# A minibinder against an HTH cro/C1-type domain protein

A tryptophan set among aspartates marks the N-terminal loop of the target, an HTH cro/C1-type domain-containing protein from Alphaproteobacteria. The starting 85-residue minibinder met this loop and the neighbouring helices mainly with its β-strands. All structures were modelled, and outcomes reflect computed assessments of the interface, not measured affinities.

Target: MADLPDDWDDAPEFDATNSADPDAAGMLKVSRAVLGLTQQRLADLMDIPLATLRNWEQRRTVPDDAARTLITLLFRHPREVAAMLETDRAA

Starting binder: SRRLRWRLFVLPDGSQLAINADEGPIVPLSDDEEVIERFESEDRRYRVHILRNRRTGRRYGVIYDRRERRPRRLTPAERALALLQ

Backbone model:
Amino acid sequence: MADLPDDWDDAPEFDATNSADPDAAGMLKVSRAVLGLTQQRLADLMDIPLATLRNWEQRRTVPDDAARTLITLLFRHPREVAAMLETDRAA
Amino acid sequence: SRRLRWRLFVLPDGSQLAINADEGPIVPLSDDEEVIERFESEDRRYRVHILRNRRTGRRYGVIYDRRERRPRRLTPAERALALLQ
Repeated sequence: MADLPDDWDDAPEFDATNSADPDAAGMLKVSRAVLGLTQQRLADLMDIPLATLRNWEQRRTVPDDAARTLITLLFRHPREVAAMLETDRAA
Repeated sequence: SRRLRWRLFVLPDGSQLAINADEGPIVPLSDDEEVIERFESEDRRYRVHILRNRRTGRRYGVIYDRRERRPRRLTPAERALALLQ
């Protein structure tokens, strides 16, 4: 067996006990990471206050149905939806 | 385009990783985690990410098996090889 550095941990197991389907907060976080955006830049793109986005990501508030639909579309098609939103902002 | 399959995994400290079940990239979802190294096996079956927790400085590895379409821990041999990279 090779020696391991003192700073190495084993990863946790990956199974149903430590996994979840994404909720709206998770979808927003994944979308930002895929797009390389800060919370401020995503809030600007979505034309919502930064505080609103932060509260959704922290699960302090739950998005309404219309917002949840947009969040889901963004999560499923992040580059396409972001491109459409950028076009609308420039108008 | 079709629905991308993301799985969220909760680490013991409460931080989260997103893992793409179709393509295998890992996206840390908290500021506490970072990917410090990525590589693939020669046959492209295995995609390996080495991560570090910024608070503790501790490292770990996750291997994504593209044939089985799931993540797992590295075996001891794989850990040894990854640390030589």

Each trial was compared with the baseline, the best design up to that point. Substituted residues are the binder's, and their contact partners are the target's.

## The acidic loop and its flanks

Trial 1, Leu29Gln/Arg58Gln, replaced a leucine resting on target Lys29 and Val30 and an arginine that paired with Asp9 and hydrogen-bonded to the backbone of Asp6 and Trp8. Predicted binding was weaker. No reliable pose emerged, and the loss of either nonpolar packing or charge could have been responsible.

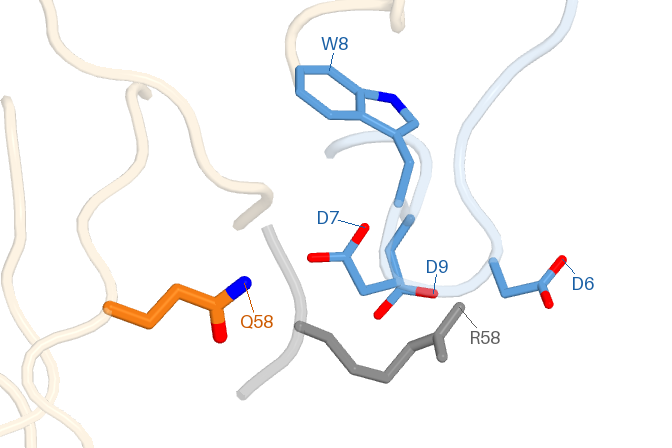
Arg58Gln, laid onto the earlier pose, beside target Asp6, Asp7, Trp8 and Asp9, with the old side chain gray, the new one orange and target residues blue. These views use one predicted model apiece and draw its polar contacts as dashes; only those that persist from model to model count as bonds in the text.

In trial 2, Pro12Ser/Arg59Asp, the proline had touched the target's own Pro12, while the arginine had lain against Trp8 and formed a salt bridge with Asp7. The variant was less likely to bind, by the model. Its placement was uncertain, plausibly because the acidic loop repelled the aspartate.

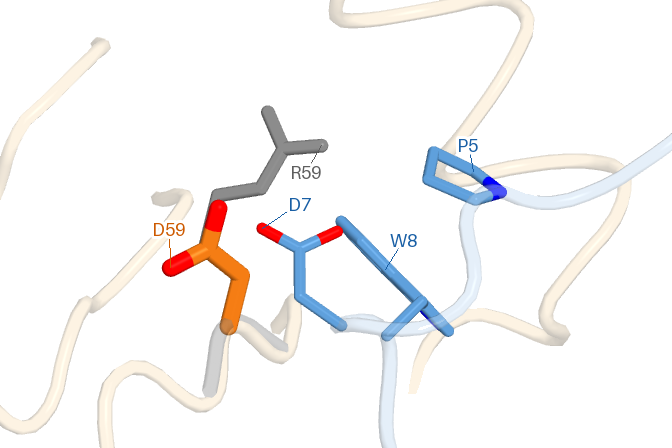
Arg59Asp on the earlier pose, near target Pro5, Asp7 and Trp8.

Phe9Asp/Arg73Ala, in trial 3, removed a ring contacting Phe14, Asn18 and Ser19 and an arginine spanning Ala11 to Glu13. The modelled interface deteriorated sharply. It had no dependable geometry, perhaps because aromatic packing and the Glu13 salt bridge were given up together.

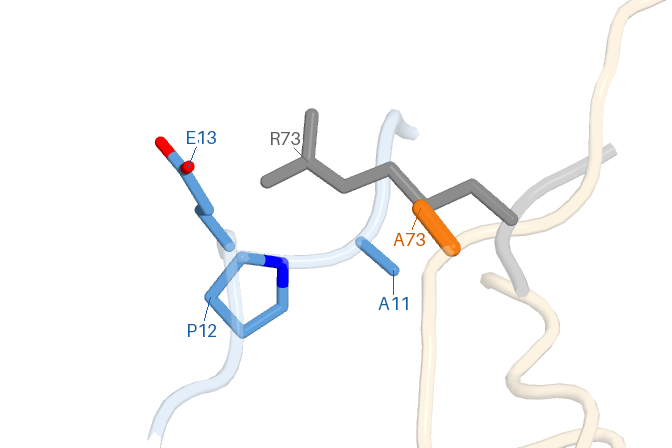
Arg73Ala beside target Ala11, Pro12 and Glu13.

## Around target Phe14

Trial 4 tested Ile19Leu/Gly57His, where the isoleucine had touched Phe14 and the glycine had only grazed Asp7. Predicted binding was essentially unchanged, and the baseline was kept. Leu19 made no persistent contact and His57 stayed marginal, suggesting that neither position contributed much.

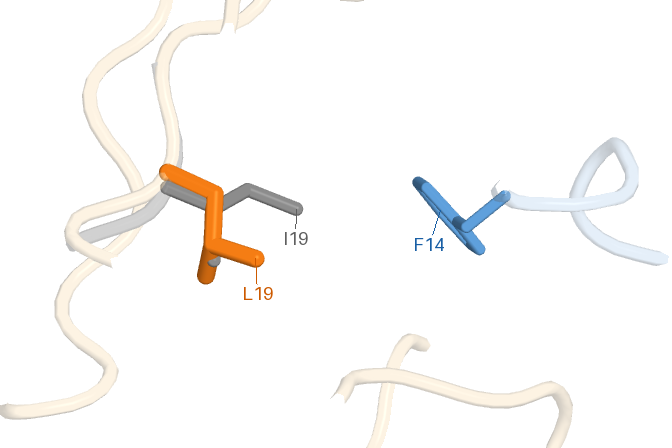
Ile19Leu near target Phe14.

Trial 5, Phe9Thr/Arg79Val, replaced the ring beside Phe14 and an arginine that lay on Leu4 and Trp8 and paired with Asp10. The design was predicted to bind more weakly. It could not be placed with confidence, and both shorter side chains may have fallen short of their partners.

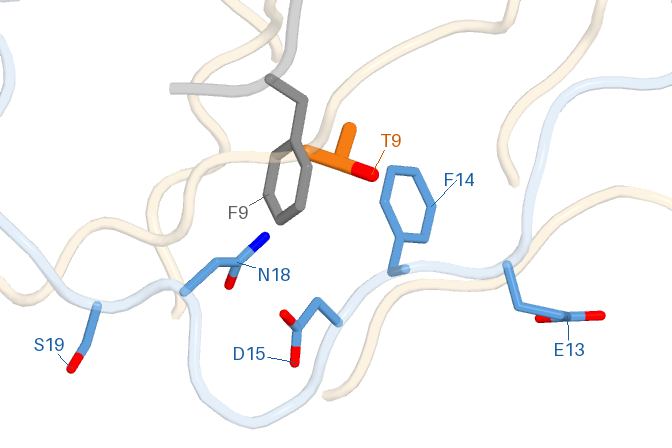
Phe9Thr with target Phe14, Asn18 and Ser19.

Both residues changed in trial 6, Phe9Tyr/Val62Ile, had been in contact with Phe14. The modelled interface improved, and this became the baseline. Tyr9 and Ile62 kept the same partners, so the contacts did not explain the gain, although slightly larger side chains may have fitted more closely.

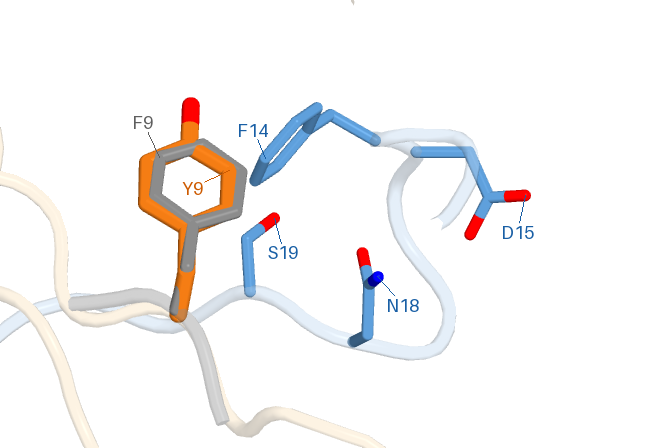
Phe9Tyr with target Phe14, Asp15, Asn18 and Ser19.

Leu29Arg/Ile62Met followed in trial 7, altering the contacts with target Lys29 and Phe14, respectively. Predicted binding was much weaker. No trustworthy pose was found; the arginine may have been repelled by the lysine, or flexible methionine may have supported Phe14 poorly.

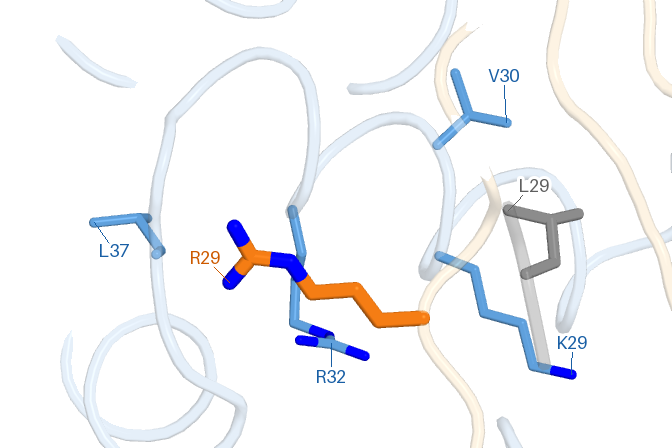
Leu29Arg near target Lys29, Val30 and Arg32.

## The binder's first strand and nearby polar contacts

In trial 8, Val10Thr/Arg73Lys, the valine had shared a backbone hydrogen bond with Asn18, and the arginine had bonded to the Ala11 backbone and paired with Glu13. The variant was predicted to bind more tightly and was carried forward. Thr10 preserved the backbone bond, while Lys73 kept the salt bridge but lost the hydrogen bond. These contacts offered no clear reason for the improvement.

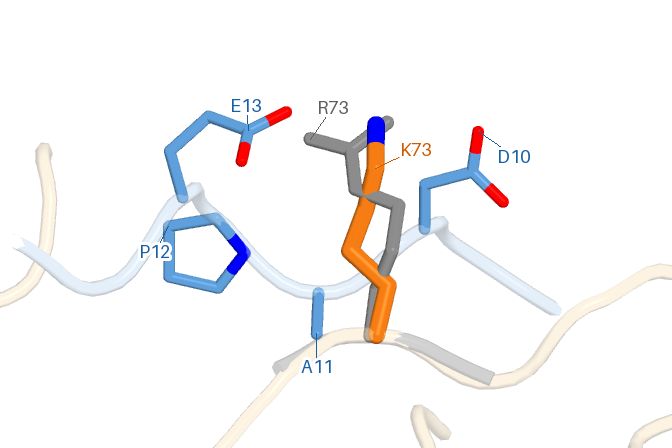
Arg73Lys beside target Asp10, Ala11, Pro12 and Glu13.

Trial 9 combined Trp6Arg/Arg7Ala/Arg79Lys. The tryptophan had covered Val30 and Phe75, Arg7 had engaged Ser19, Ala20 and Asp21, and Arg79 had met Leu4, Trp8 and Asp10. By the model, this design was far less likely to bind. Its pose was unresolved, with a charge on the hydrophobic patch and the missing Asp21 salt bridge both plausible causes.

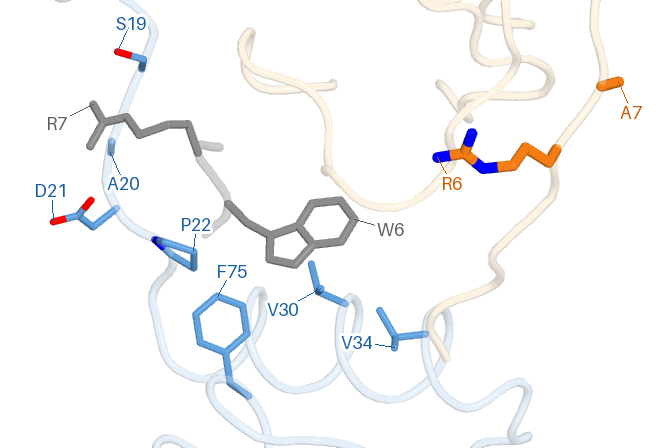
Trp6Arg and Arg7Ala on the earlier pose, with target Ser19, Asp21, Val30 and Phe75.

In trial 10, Gln16Arg/Gly57Lys/Arg72Lys, the glutamine had hydrogen-bonded to target Arg59, while the other two residues had only brushed Asp7 and Phe14. The modelled interface deteriorated greatly. Both lysines remained peripheral and binder Pro76 gained a contact with Met1, but Arg16 now sat close to target Arg59. Exchanging a hydrogen bond for repulsion was the likeliest cause.

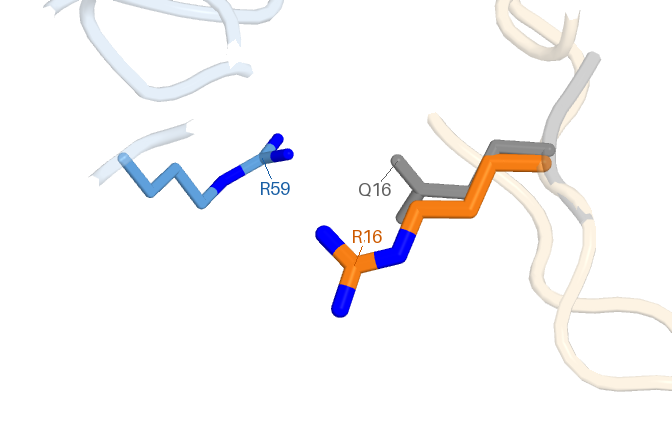
Gln16Arg beside target Arg59.

## The binder's sixth strand and its surroundings

Trial 11, Thr10His/Arg58His/Gly61Tyr, changed the backbone partner of Asn18, the arginine paired with Asp9, and a glycine just within reach of Trp8 and Ala11. Weaker binding was predicted. His10 added packing on Asn18 and Tyr61 reached Leu4 and Trp8, but His58 made only a hydrogen bond to Asp9. The extra packing apparently did not offset the lost salt bridge and the loss of binder contacts with Ala11.

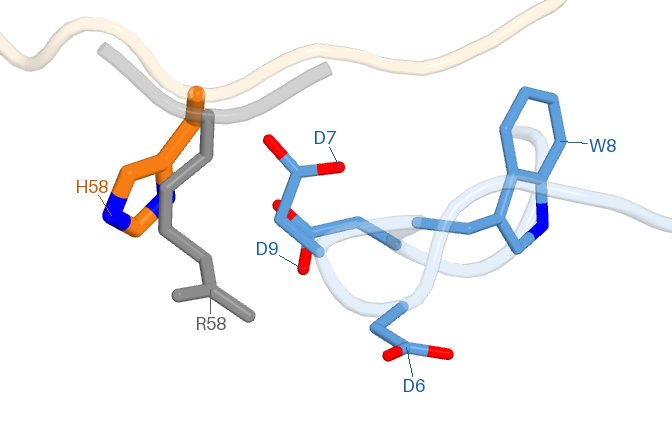
Arg58His with target Asp6, Asp7, Trp8 and Asp9.

Before trial 12, Arg3Val/Leu11Phe/Arg59Leu, binder Arg3 had been near target Arg76, Leu11 had touched target Pro12, and binder Arg59 had held Asp7, Trp8 and Asp9. The variant was less likely to bind, by the model. Val3 packed against Arg76 and Phe11 additionally reached Phe14. Leu59 kept Trp8 and the Asp9 backbone bond but lost Asp7, again suggesting a preference for positive charge here.

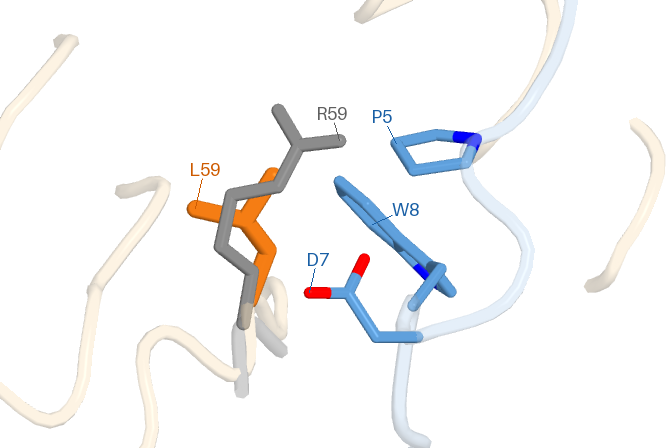
Arg59Leu near target Pro5, Asp7 and Trp8.

Trial 13 introduced Arg58Tyr/Tyr60Phe/Ile62Gln at residues contacting Asp6 to Asp9, Ala11 and Phe14, respectively. Predicted binding fell steeply. No credible pose remained, perhaps because the strand lost a charge and placed a polar amide against Phe14.

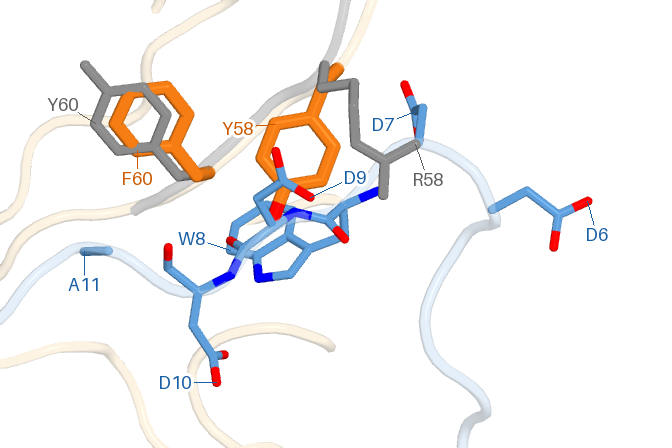
Arg58Tyr and Tyr60Phe on the earlier pose, along target Asp6 to Ala11.

Trp6Glu/Ile62Val, in trial 14, altered the packing on Val30 and Phe75 and on Phe14. The design was predicted to bind far more weakly. Its position was uncertain. Since the starting binder had accommodated Val62, a carboxylate on the hydrophobic patch was the stronger suspect.

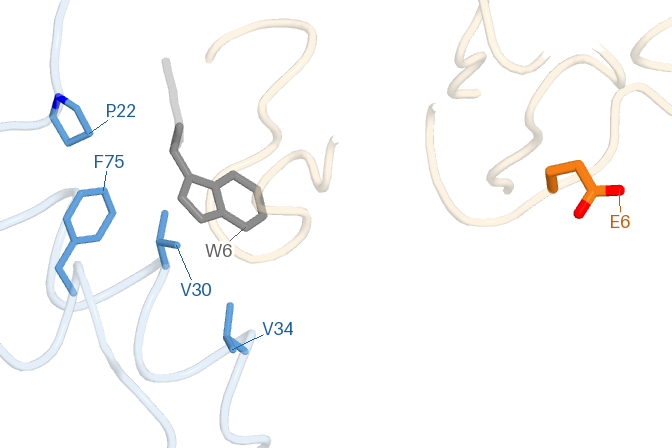
Trp6Glu on the earlier pose, with target Pro22, Val30, Val34 and Phe75.

## The binder's termini and outer contacts

In trial 15, Arg2Asp/Arg3Tyr, both arginines had been near target Arg76, with Arg2 also skimming His77. The modelled interface was about the same, so the baseline stood. Neither new residue held a lasting contact, suggesting that this end of the binder mattered little.

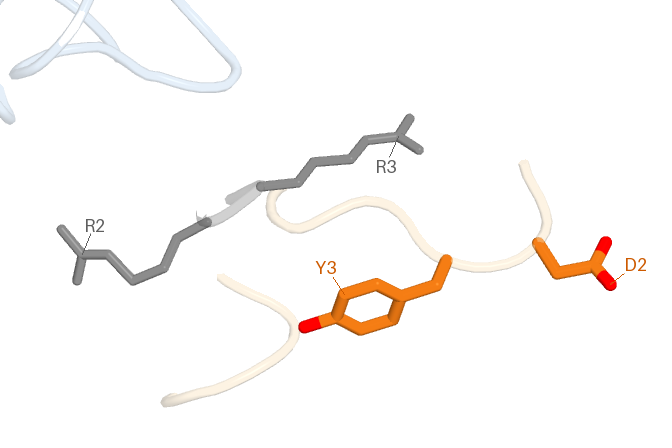
Arg2Asp and Arg3Tyr, with the old binder laid onto the new pose and no target residue close enough to draw.

Trial 16, Tyr9Phe/Lys73Glu, changed the ring against Phe14, Asn18 and Ser19 and the lysine paired with Glu13. Much weaker binding was predicted. The pose was unreliable. Phenylalanine had been tolerated in the starting binder, which pointed to repulsion between Glu73 and target Glu13, although that substitution was not tested alone.

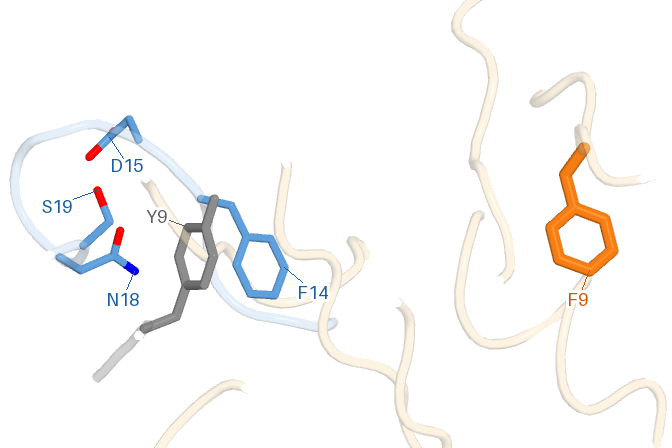
Tyr9Phe on the earlier pose, with target Phe14, Asn18 and Ser19.

Trial 17, Glu33Leu/Glu37Arg/Leu83Lys, replaced two glutamates without stable target contacts and a leucine resting on Pro5 and Trp8. Predicted binding was stronger, making this the baseline. Leu33 had no steady partner, Arg37 reached Leu4, and Lys83 lay along Leu4 and Trp8 while pairing with Asp6. Binder Arg58 and Arg59 gained bonds to Asp10, though Arg58 lost those to the loop backbone. A more positive surface probably suited the acidic loop, but no single substitution could be credited.

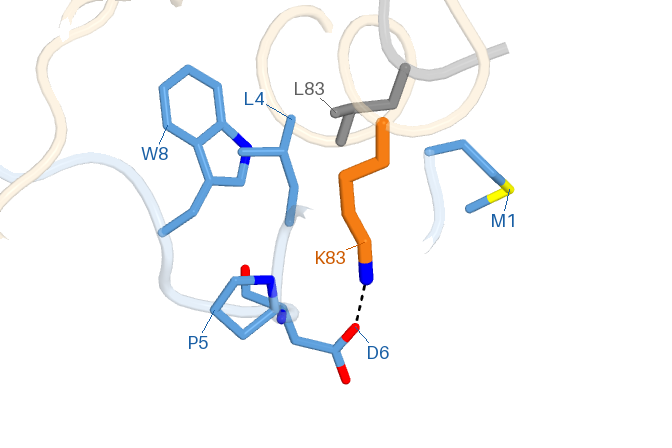
Leu83Lys with target Leu4, Pro5, Asp6 and Trp8.

In trial 18, Leu29Met/Lys83Ser, the leucine had contacted target Lys29, and the binder's lysine had engaged Leu4, Asp6 and Trp8. The modelled interface deteriorated. Met29 kept its partner and added Gly26, whereas Ser83 made only a hydrogen bond to Trp8. Losing the Asp6 salt bridge may have contributed, as may the loss of binder Thr10's bond to Asn18 and Arg58's to Asp10.

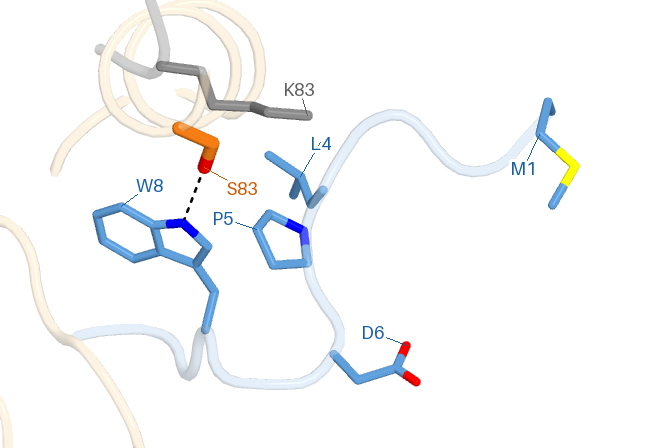
Lys83Ser with target Leu4, Pro5, Asp6 and Trp8.

## The interface as a whole

The best design came from trial 17 and carried Phe9Tyr/Val10Thr/Glu33Leu/Glu37Arg/Val62Ile/Arg73Lys/Leu83Lys. Its interface was modelled with confidence, and it was far more likely to bind than the starting design, by the model.

Final binder: SRRLRWRLYTLPDGSQLAINADEGPIVPLSDDLEVIRRFESEDRRYRVHILRNRRTGRRYGIIYDRRERRPRKLTPAERALAKLQ

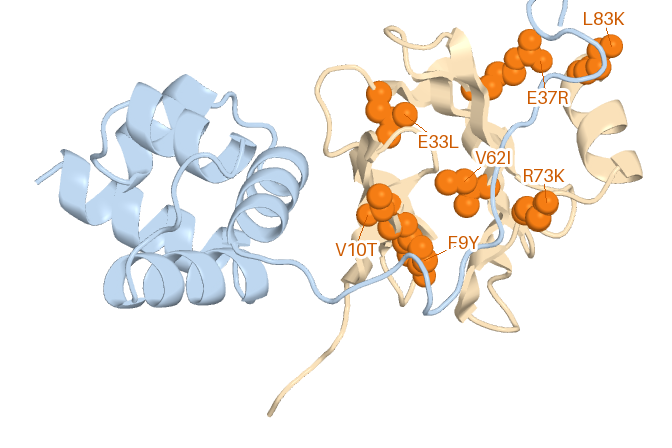
The final complex, with the target pale blue, the binder pale orange and side chains that differ from the start as orange spheres.

Because substitutions were always tested in groups, preferences at single positions remained inferences. The predictions favored long, positive side chains at binder positions 58, 59, 79 and 83, which can lie along target Trp8 or meet the surrounding aspartates, with Arg37 near Leu4 and Lys73 near Glu13. Around target Phe14, they favored an aromatic ring at binder position 9 and a branched aliphatic residue at 62, with tyrosine and isoleucine the best pair tried. Binder Trp6 covered Val30 and Phe75, Arg7 paired with Asp21, Leu29 rested on Lys29, and the backbone of positions 8 and 10 bonded to Ala20 and Asn18.

The predictions disfavored designs with acidic or shortened side chains facing the acidic loop, charged residues in place of binder Trp6, or arginine at binder positions 16 and 29, opposite target Arg59 and Lys29.